# Interface edits in a nanobody modelled against a DUF5615 domain-containing protein

The nanobody covers a surface of strands and neighbouring helices on its target, a DUF5615 domain-containing protein from Hyphomicrobiales. The sequence used may represent a single domain of that protein.

Target sequence: MNFLLDAGVPISVGRTLQEHNHSVIFYPEVLPEKATDLHVCETALRNDAILVAIDGDMRRIANRFGNNPRFDKLSLLHFGCNEALAAKRLTQAMALIEAEWAFKLEKASRRLWFEVTGQYFKTVR

Starting nanobody: QLQLVESGGGLVQAGGSMRLSCAASRNINRYIVGWHRQAPGKQRELVAKIALNITNYADSVKGRFTISRDNTKNTVYLQMNSLKVEDTAVYYCAAYNSLDDEEYWGQGTQVTVSS

The two are predicted to dock like this:
Amino acid sequence: MNFLLDAGVPISVGRTLQEHNHSVIFYPEVLPEKATDLHVCETALRNDAILVAIDGDMRRIANRFGNNPRFDKLSLLHFGCNEALAAKRLTQAMALIEAEWAFKLEKASRRLWFEVTGQYFKTVR
Amino acid sequence: QLQLVESGGGLVQAGGSMRLSCAASRNINRYIVGWHRQAPGKQRELVAKIALNITNYADSVKGRFTISRDNTKNTVYLQMNSLKVEDTAVYYCAAYNSLDDEEYWGQGTQVTVSS
Repeated sequence: MNFLLDAGVPISVGRTLQEHNHSVIFYPEVLPEKATDLHVCETALRNDAILVAIDGDMRRIANRFGNNPRFDKLSLLHFGCNEALAAKRLTQAMALIEAEWAFKLEKASRRLWFEVTGQYFKTVR
Repeated sequence: QLQLVESGGGLVQAGGSMRLSCAASRNINRYIVGWHRQAPGKQRELVAKIALNITNYADSVKGRFTISRDNTKNTVYLQMNSLKVEDTAVYYCAAYNSLDDEEYWGQGTQVTVSS
């Protein structure tokens, strides 16, 4: 799996993904300093990458990206938990995230849309 | 231990083309892979880099050079077109990953552009 990490995502989250044999890139290392959210999302789509975010709540993320037909195939992994717990919660969710990705790969119209909180995991199909 | 081996360098006339290859000993998907060059008496400079399918170029080569990747061969390419004498340098392949503070370099390949 290819993960494109937002600037605010902890290094520990990136390391956890890499330890599970996934490709991990922080977008500031490869995009211009003034890259817009549009550029980041287009980059994720072009690379069949999962955008990883931790800031804001899932409702804000869904309104920003999920209601735009341009990004209806964008895959997202969002952390709605404390940054100190994000890597631990990710480890607990990793098998389910990989299963959701396998489900996404069965059809080109699908995307991964996954939320990790302190108390639950949620997927939107 | 990631090993990088550059190839494809040599002599070429100005206005000509050349393709460099950087073969990696294992999968490179988690790395930012870059081509750097060092001309005699100058500091090493970044020429181009690729991560996934995201590319960046130095202004001096933009429009003339193209970086690409073949994941099935663990290889990164630099296609150099419209070569100038000023492009004469040793070209190095490098791979780095900031998550693990990893940095690997090849031995370099000489590119010489004659007038």

Residues are numbered sequentially along each chain, without an antibody scheme. Initially, CDR2 lies over target strand residues Asn2 and Ile25 and helical residues Glu29, Val30, Thr43 and Asn47. CDR3 meets the target's helical face from Ile11 to Gln18, along with Val24, Phe26 and Glu29, while CDR1 reaches target Gln18, Glu29 and Val30.

All structures and effects on binding are computed from a model's assessment of the interface, and none is measured. Each variant is built on and compared with the template, the best design up to that point.

1. Arg30Ser in CDR1 is predicted to leave the stability of the complex about the same. Arginine rests against target Gln18, whereas serine touches target Val24 and hydrogen-bonds to its backbone. Binder Asn97 also loses its hydrogen bond to target Gln18, so gains and losses may cancel. The starting design remains the template.

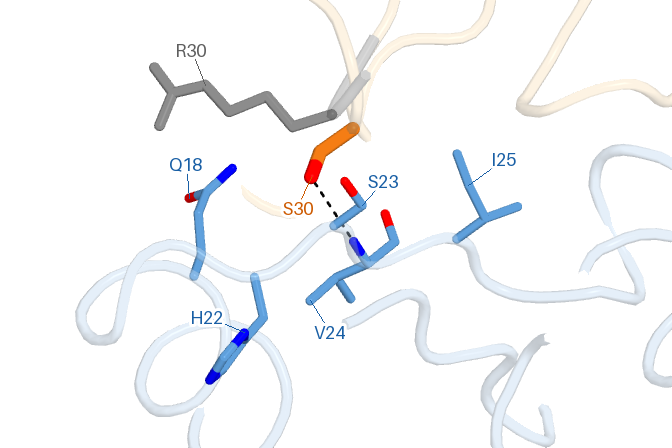
Arg30Ser is shown near target Gln18, Ser23 and Val24, with the old side chain gray, the new one orange and target residues blue. Throughout, dashed lines are the polar contacts of just the one model drawn; a bond that most other predictions lack is treated as absent in the text.

2. Leu99Asp in CDR3 is predicted to destabilize the complex greatly. Leucine lies against target Ile11, Gly14, Arg15, Gln18, Val24 and Phe26, and its backbone hydrogen-bonds to Arg15. With aspartate, the binder cannot be placed reliably. A likely reason is the cost of burying a carboxylate on a largely nonpolar patch, and the edit is dropped.

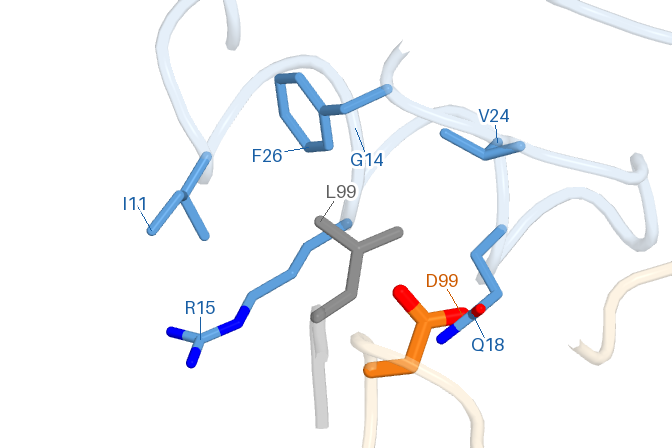
Leu99Asp is overlaid on the template's pose among target Ile11, Gly14, Arg15, Gln18, Val24 and Phe26.

3. For Leu52Tyr in CDR2, the prediction is a large destabilization. Leucine contacts target Asn2 and Ile25 on the strands, but the variant has no well-defined binding mode to inspect. Tyrosine's hydroxyl may be hard to accommodate here without a hydrogen-bonding partner. The template is unchanged.

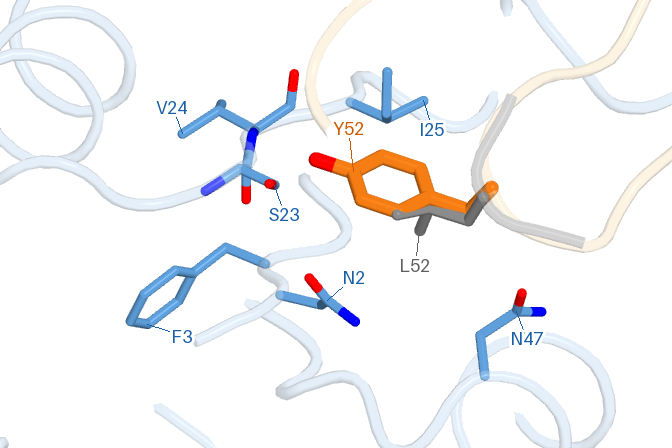
Leu52Tyr is shown with target Asn2, Phe3, Ser23, Ile25 and Asn47.

4. Leu52Val and Asn53Gln, both in CDR2, together have little predicted effect on stability. Binder residue 52 leaves target Asn2 and Ile25 for Arg46. Glutamine keeps the backbone hydrogen bond to target Asn47, adds one through its side chain, and touches target Val30 and Asn47. The binder sits differently in this variant, apparently trading one arrangement for a comparable one. Neither edit is kept.

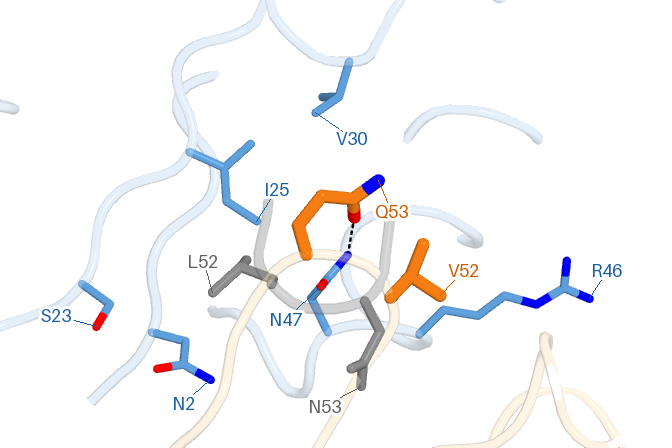
Leu52Val and Asn53Gln appear beside target Asn2, Ile25, Val30, Arg46 and Asn47.

5. Ala51Leu in CDR2 is expected to destabilize the complex severely. The alanine methyl group sits against target Ile25, and with leucine the model finds no dependable placement for the binder. The space is probably too tight for the larger side chain, and alanine stays.

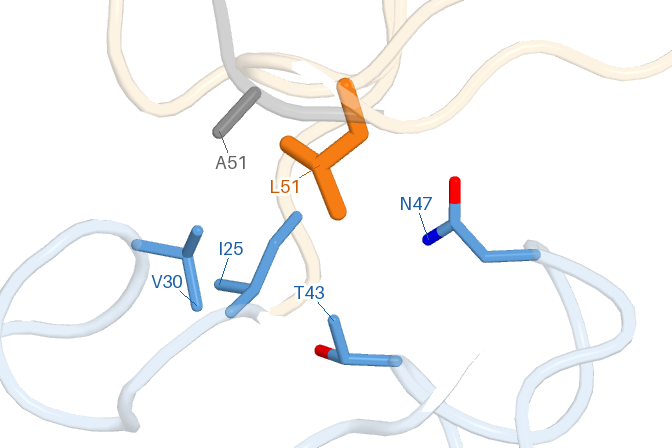
Ala51Leu is shown with target Ile25, Val30, Thr43 and Asn47.

6. Ile54Tyr, also in CDR2, strongly destabilizes the modelled complex. Isoleucine presents a compact aliphatic surface to target Val30 and Thr43, while the variant's orientation on the target is uncertain. A long ring with a polar tip may fit poorly against these helical residues. The edit is discarded.

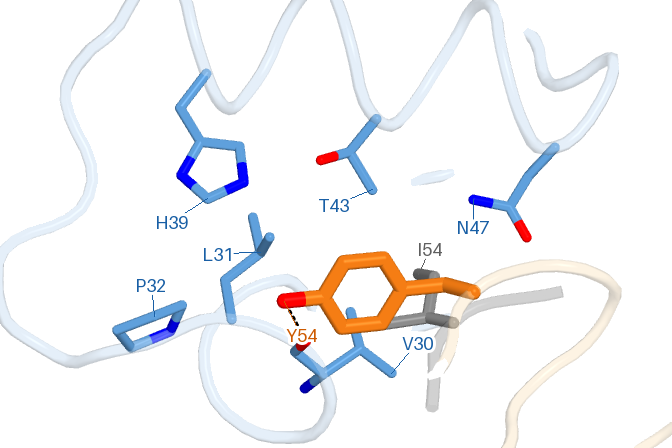
Ile54Tyr is drawn near target Val30, Leu31, His39 and Thr43.

7. Asn29Tyr in CDR1 with Asn56Ile in CDR2 is predicted to be roughly neutral. Binder Asn29 only grazes target Ser23, whereas tyrosine lies against target Asn2 and Ser23 and hydrogen-bonds to Asn2. At binder position 56, nonpolar contact with target Val30 replaces a hydrogen bond to its backbone. The edits may offset each other or may each matter little, and neither is carried forward.

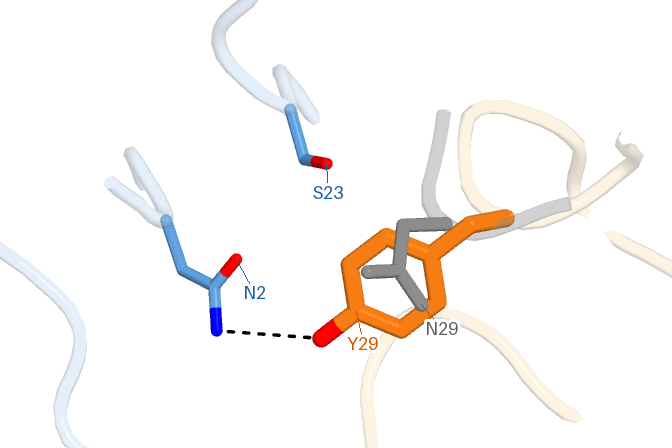
Asn29Tyr is shown beside target Asn2 and Ser23.

8. Tyr96Lys and Leu99Val, both in CDR3, are together predicted to stabilize the complex. Tyrosine has no persistent target contact, but lysine forms a salt bridge with target Glu29. Valine keeps leucine's contacts with target Gly14, Arg15 and Gln18, including the backbone hydrogen bond, and gives up Ile11, Val24 and Phe26. New hydrogen bonds also join binder Asn29 to target Asn2 and Ser23, and binder Ser98 to the backbone of target Phe26. Charge pairing and a better-seated loop may both contribute, although this variant cannot separate the edits. Both enter the template.

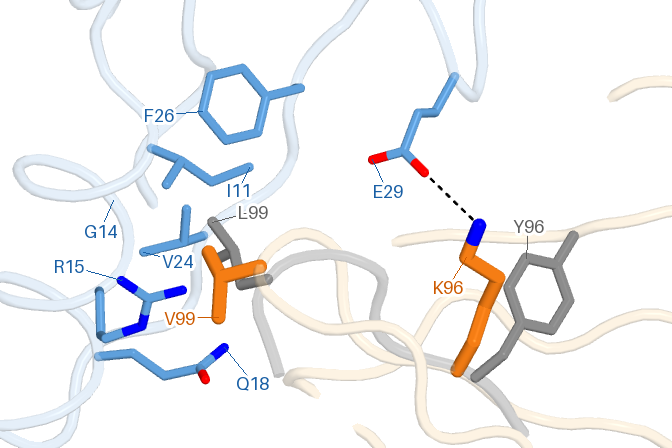
Tyr96Lys and Leu99Val are shown with target Gly14, Arg15, Gln18, Phe26 and Glu29.

9. Combining Asn29Asp and Ile32Pro in CDR1 gives a large predicted destabilization. Aspartate loses the hydrogen bonds to target Asn2 and Ser23, and proline does not maintain isoleucine's contacts with target Glu29 and Val30. Binder Arg30 gains contact with target Ser23, but binder Ala51 leaves target Ile25 and binder Ser98 loses its bond to target Phe26. Proline could distort the loop, and aspartate lacks asparagine's side-chain hydrogen-bond donor, so either edit could be responsible. Both are dropped.

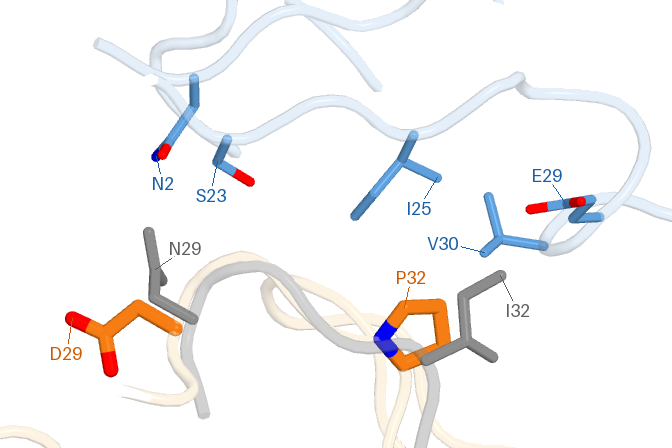
Asn29Asp and Ile32Pro appear with target Asn2, Ser23, Ile25, Glu29 and Val30.

10. Leu52Phe in CDR2 is predicted to stabilize the complex. Leucine in the current template touches target Asn2, Ile25 and Asn47, and phenylalanine keeps these while reaching Phe3 and Ser23. Binder Arg30 also gains contact with target Ser23, and binder Val99 with target Val24. The flat ring seems to cover the strands more fully. This suggests that the hydroxyl was the difficulty in variant 3, although tyrosine was tried on an earlier template. Phe52 is carried forward.

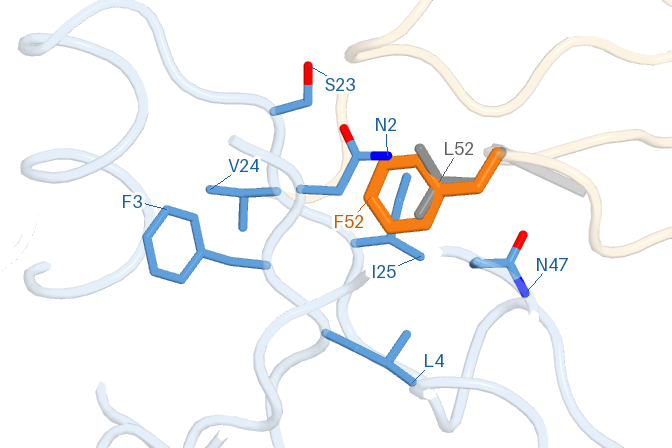
Leu52Phe is shown against target Asn2, Phe3, Ser23, Ile25 and Asn47.

11. With Asp100Glu in CDR3, computed stability is essentially unchanged. Neither the template's aspartate nor the longer glutamate holds a lasting contact with the target, which may explain the tolerance. Neighbouring binder Val99 exchanges target Val24 for Ile11. The template keeps aspartate.

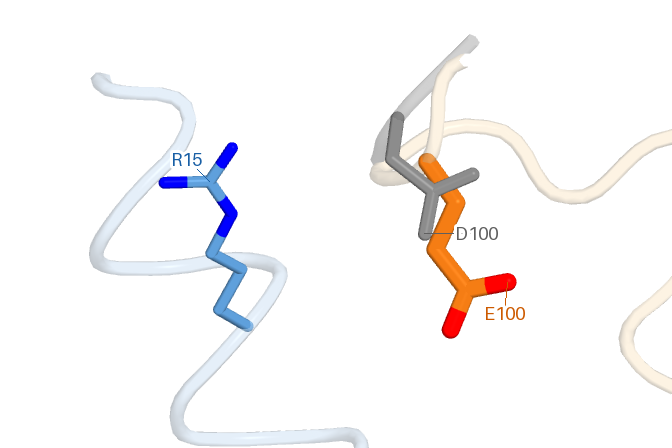
Asp100Glu is drawn near target Arg15.

12. Ile32Phe in CDR1 is predicted to destabilize the complex greatly. Isoleucine contacts target Glu29 and Val30, whereas the ring lies on target Ile25. Binder Ile54 gains target Asn47, but the binder loses the Lys96 salt bridge, the Ser98 bond to target Phe26 and the Arg30 contact with target Ser23. Extra bulk here plausibly displaces the surrounding loops. The edit is not kept.

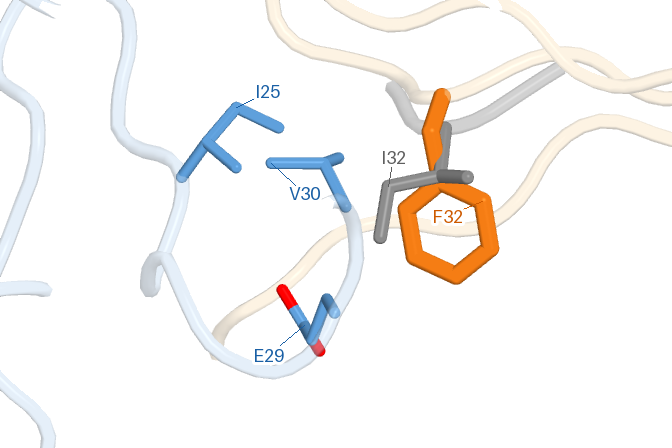
Ile32Phe is shown with target Ile25, Glu29 and Val30.

13. Arg30Ile in CDR1, paired with Val99Thr in CDR3, destabilizes the modelled complex. Arginine rests on target Ser23, while isoleucine only brushes that residue and target Gln18, His22 and Val24. Threonine retains valine's contacts with target Gly14, Arg15 and Gln18 and hydrogen-bonds to the latter two, but loses Val24. Looser CDR1 contact or added polarity at binder position 99 could account for the result. Neither edit is adopted.

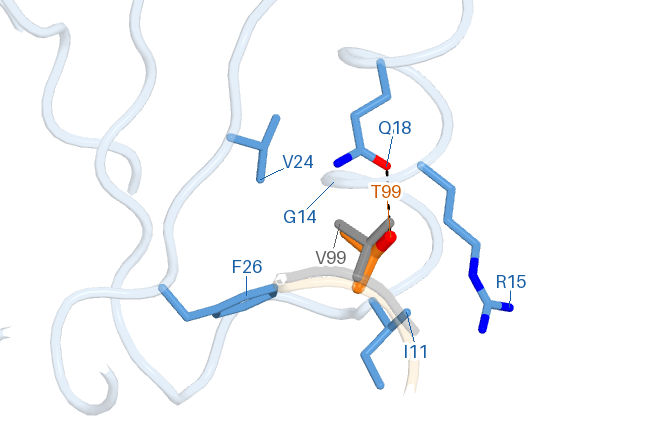
Val99Thr appears among target Gly14, Arg15, Gln18 and Val24.

14. Asn97Thr in CDR3 is expected to stabilize the complex. Both residues hydrogen-bond to target Gln18, but threonine also fits closely against it. Binder Asp100 regains the hydrogen bond to target Gln18 seen in the starting design, and binder Val99 shifts from target Val24 to Ile11. The branched side chain may help settle the loop against the helix. This variant becomes the template.

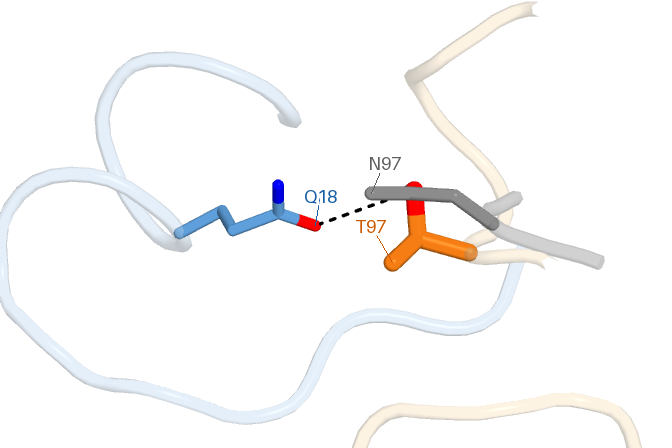
Asn97Thr is shown beside target Gln18.

15. For Arg30Asn in CDR1 with Ser98Ile in CDR3, a large destabilization is predicted. Asparagine keeps arginine's contact with target Ser23 and adds hydrogen bonds to target Gln18 and the Val24 backbone. Isoleucine touches target Gly14, Gln18, Val24 and Phe26, but forfeits serine's contact with target Ile25 and its hydrogen bonds to Phe26 and Glu29. Binder Ile32, Thr97 and Val99 also lose packing against target Ile25, Gln18 and Ile11, respectively. Loss of the serine hydroxyl is a plausible cause, though the pairing leaves this open. Both edits are dropped.

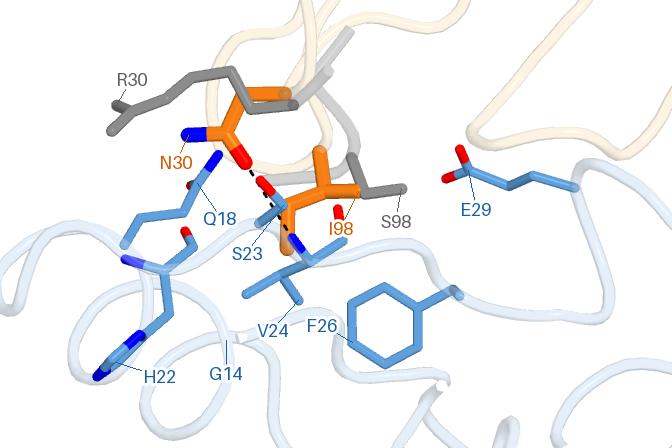
Arg30Asn and Ser98Ile are shown with target Gln18, Ser23, Val24, Phe26 and Glu29.

16. Val99Leu, which restores the original CDR3 residue, is predicted to destabilize the complex. Leucine keeps valine's contacts with target Gly14, Arg15 and Gln18 but loses Ile11. Target Gln18 also loses its close fit with binder Thr97 and its hydrogen bond with binder Asp100. In this template, the shorter valine probably lets the loop approach the helix more closely, and it is retained.

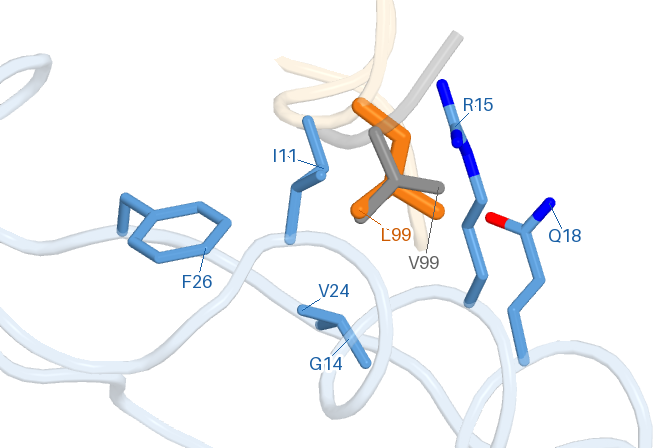
Val99Leu is drawn with target Ile11, Gly14, Arg15 and Gln18.

The best design overall is variant 14, which carries Leu52Phe, Tyr96Lys, Asn97Thr and Leu99Val. Its interface is modelled with confidence, and its complex is predicted to be far more stable than that of the starting nanobody.

Final nanobody: QLQLVESGGGLVQAGGSMRLSCAASRNINRYIVGWHRQAPGKQRELVAKIAFNITNYADSVKGRFTISRDNTKNTVYLQMNSLKVEDTAVYYCAAKTSVDDEEYWGQGTQVTVSS

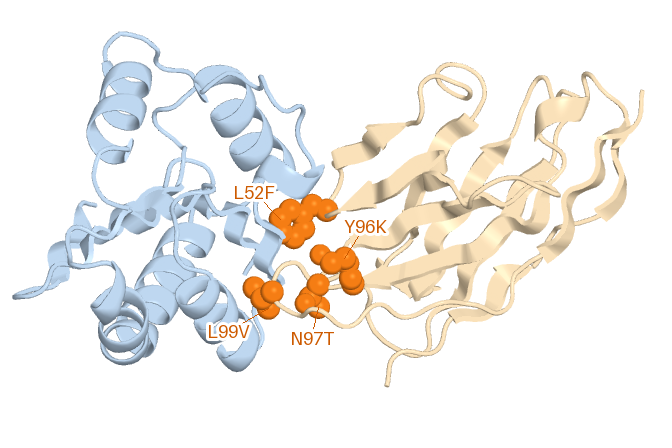
The final complex is shown with the target pale blue, the binder pale orange and the side chains that differ from the start as orange spheres.

Against this target, the predictions favor compact CDR3 side chains along the helix: a nonpolar valine at binder position 99 over target Ile11, Gly14 and Arg15, and a threonine at 97 that both touches and hydrogen-bonds to target Gln18. They also support polar partners for target Glu29, namely binder Lys96 and Ser98, although neither position was edited alone. Over the strands they favor an aromatic ring without a hydroxyl, binder Phe52, beside a small Ala51. Around target Val30, they favor aliphatic isoleucines at binder positions 32 and 54.

The predictions disfavor aspartate at binder position 99, tyrosine at 52, and added bulk at 32, 51 or 54. Binder positions 30 and 100 tolerate serine and glutamate, respectively, without benefit. Overall, the favored edits add close contact while preserving the hydrogen bonds and salt bridge around target Gln18, Phe26 and Glu29.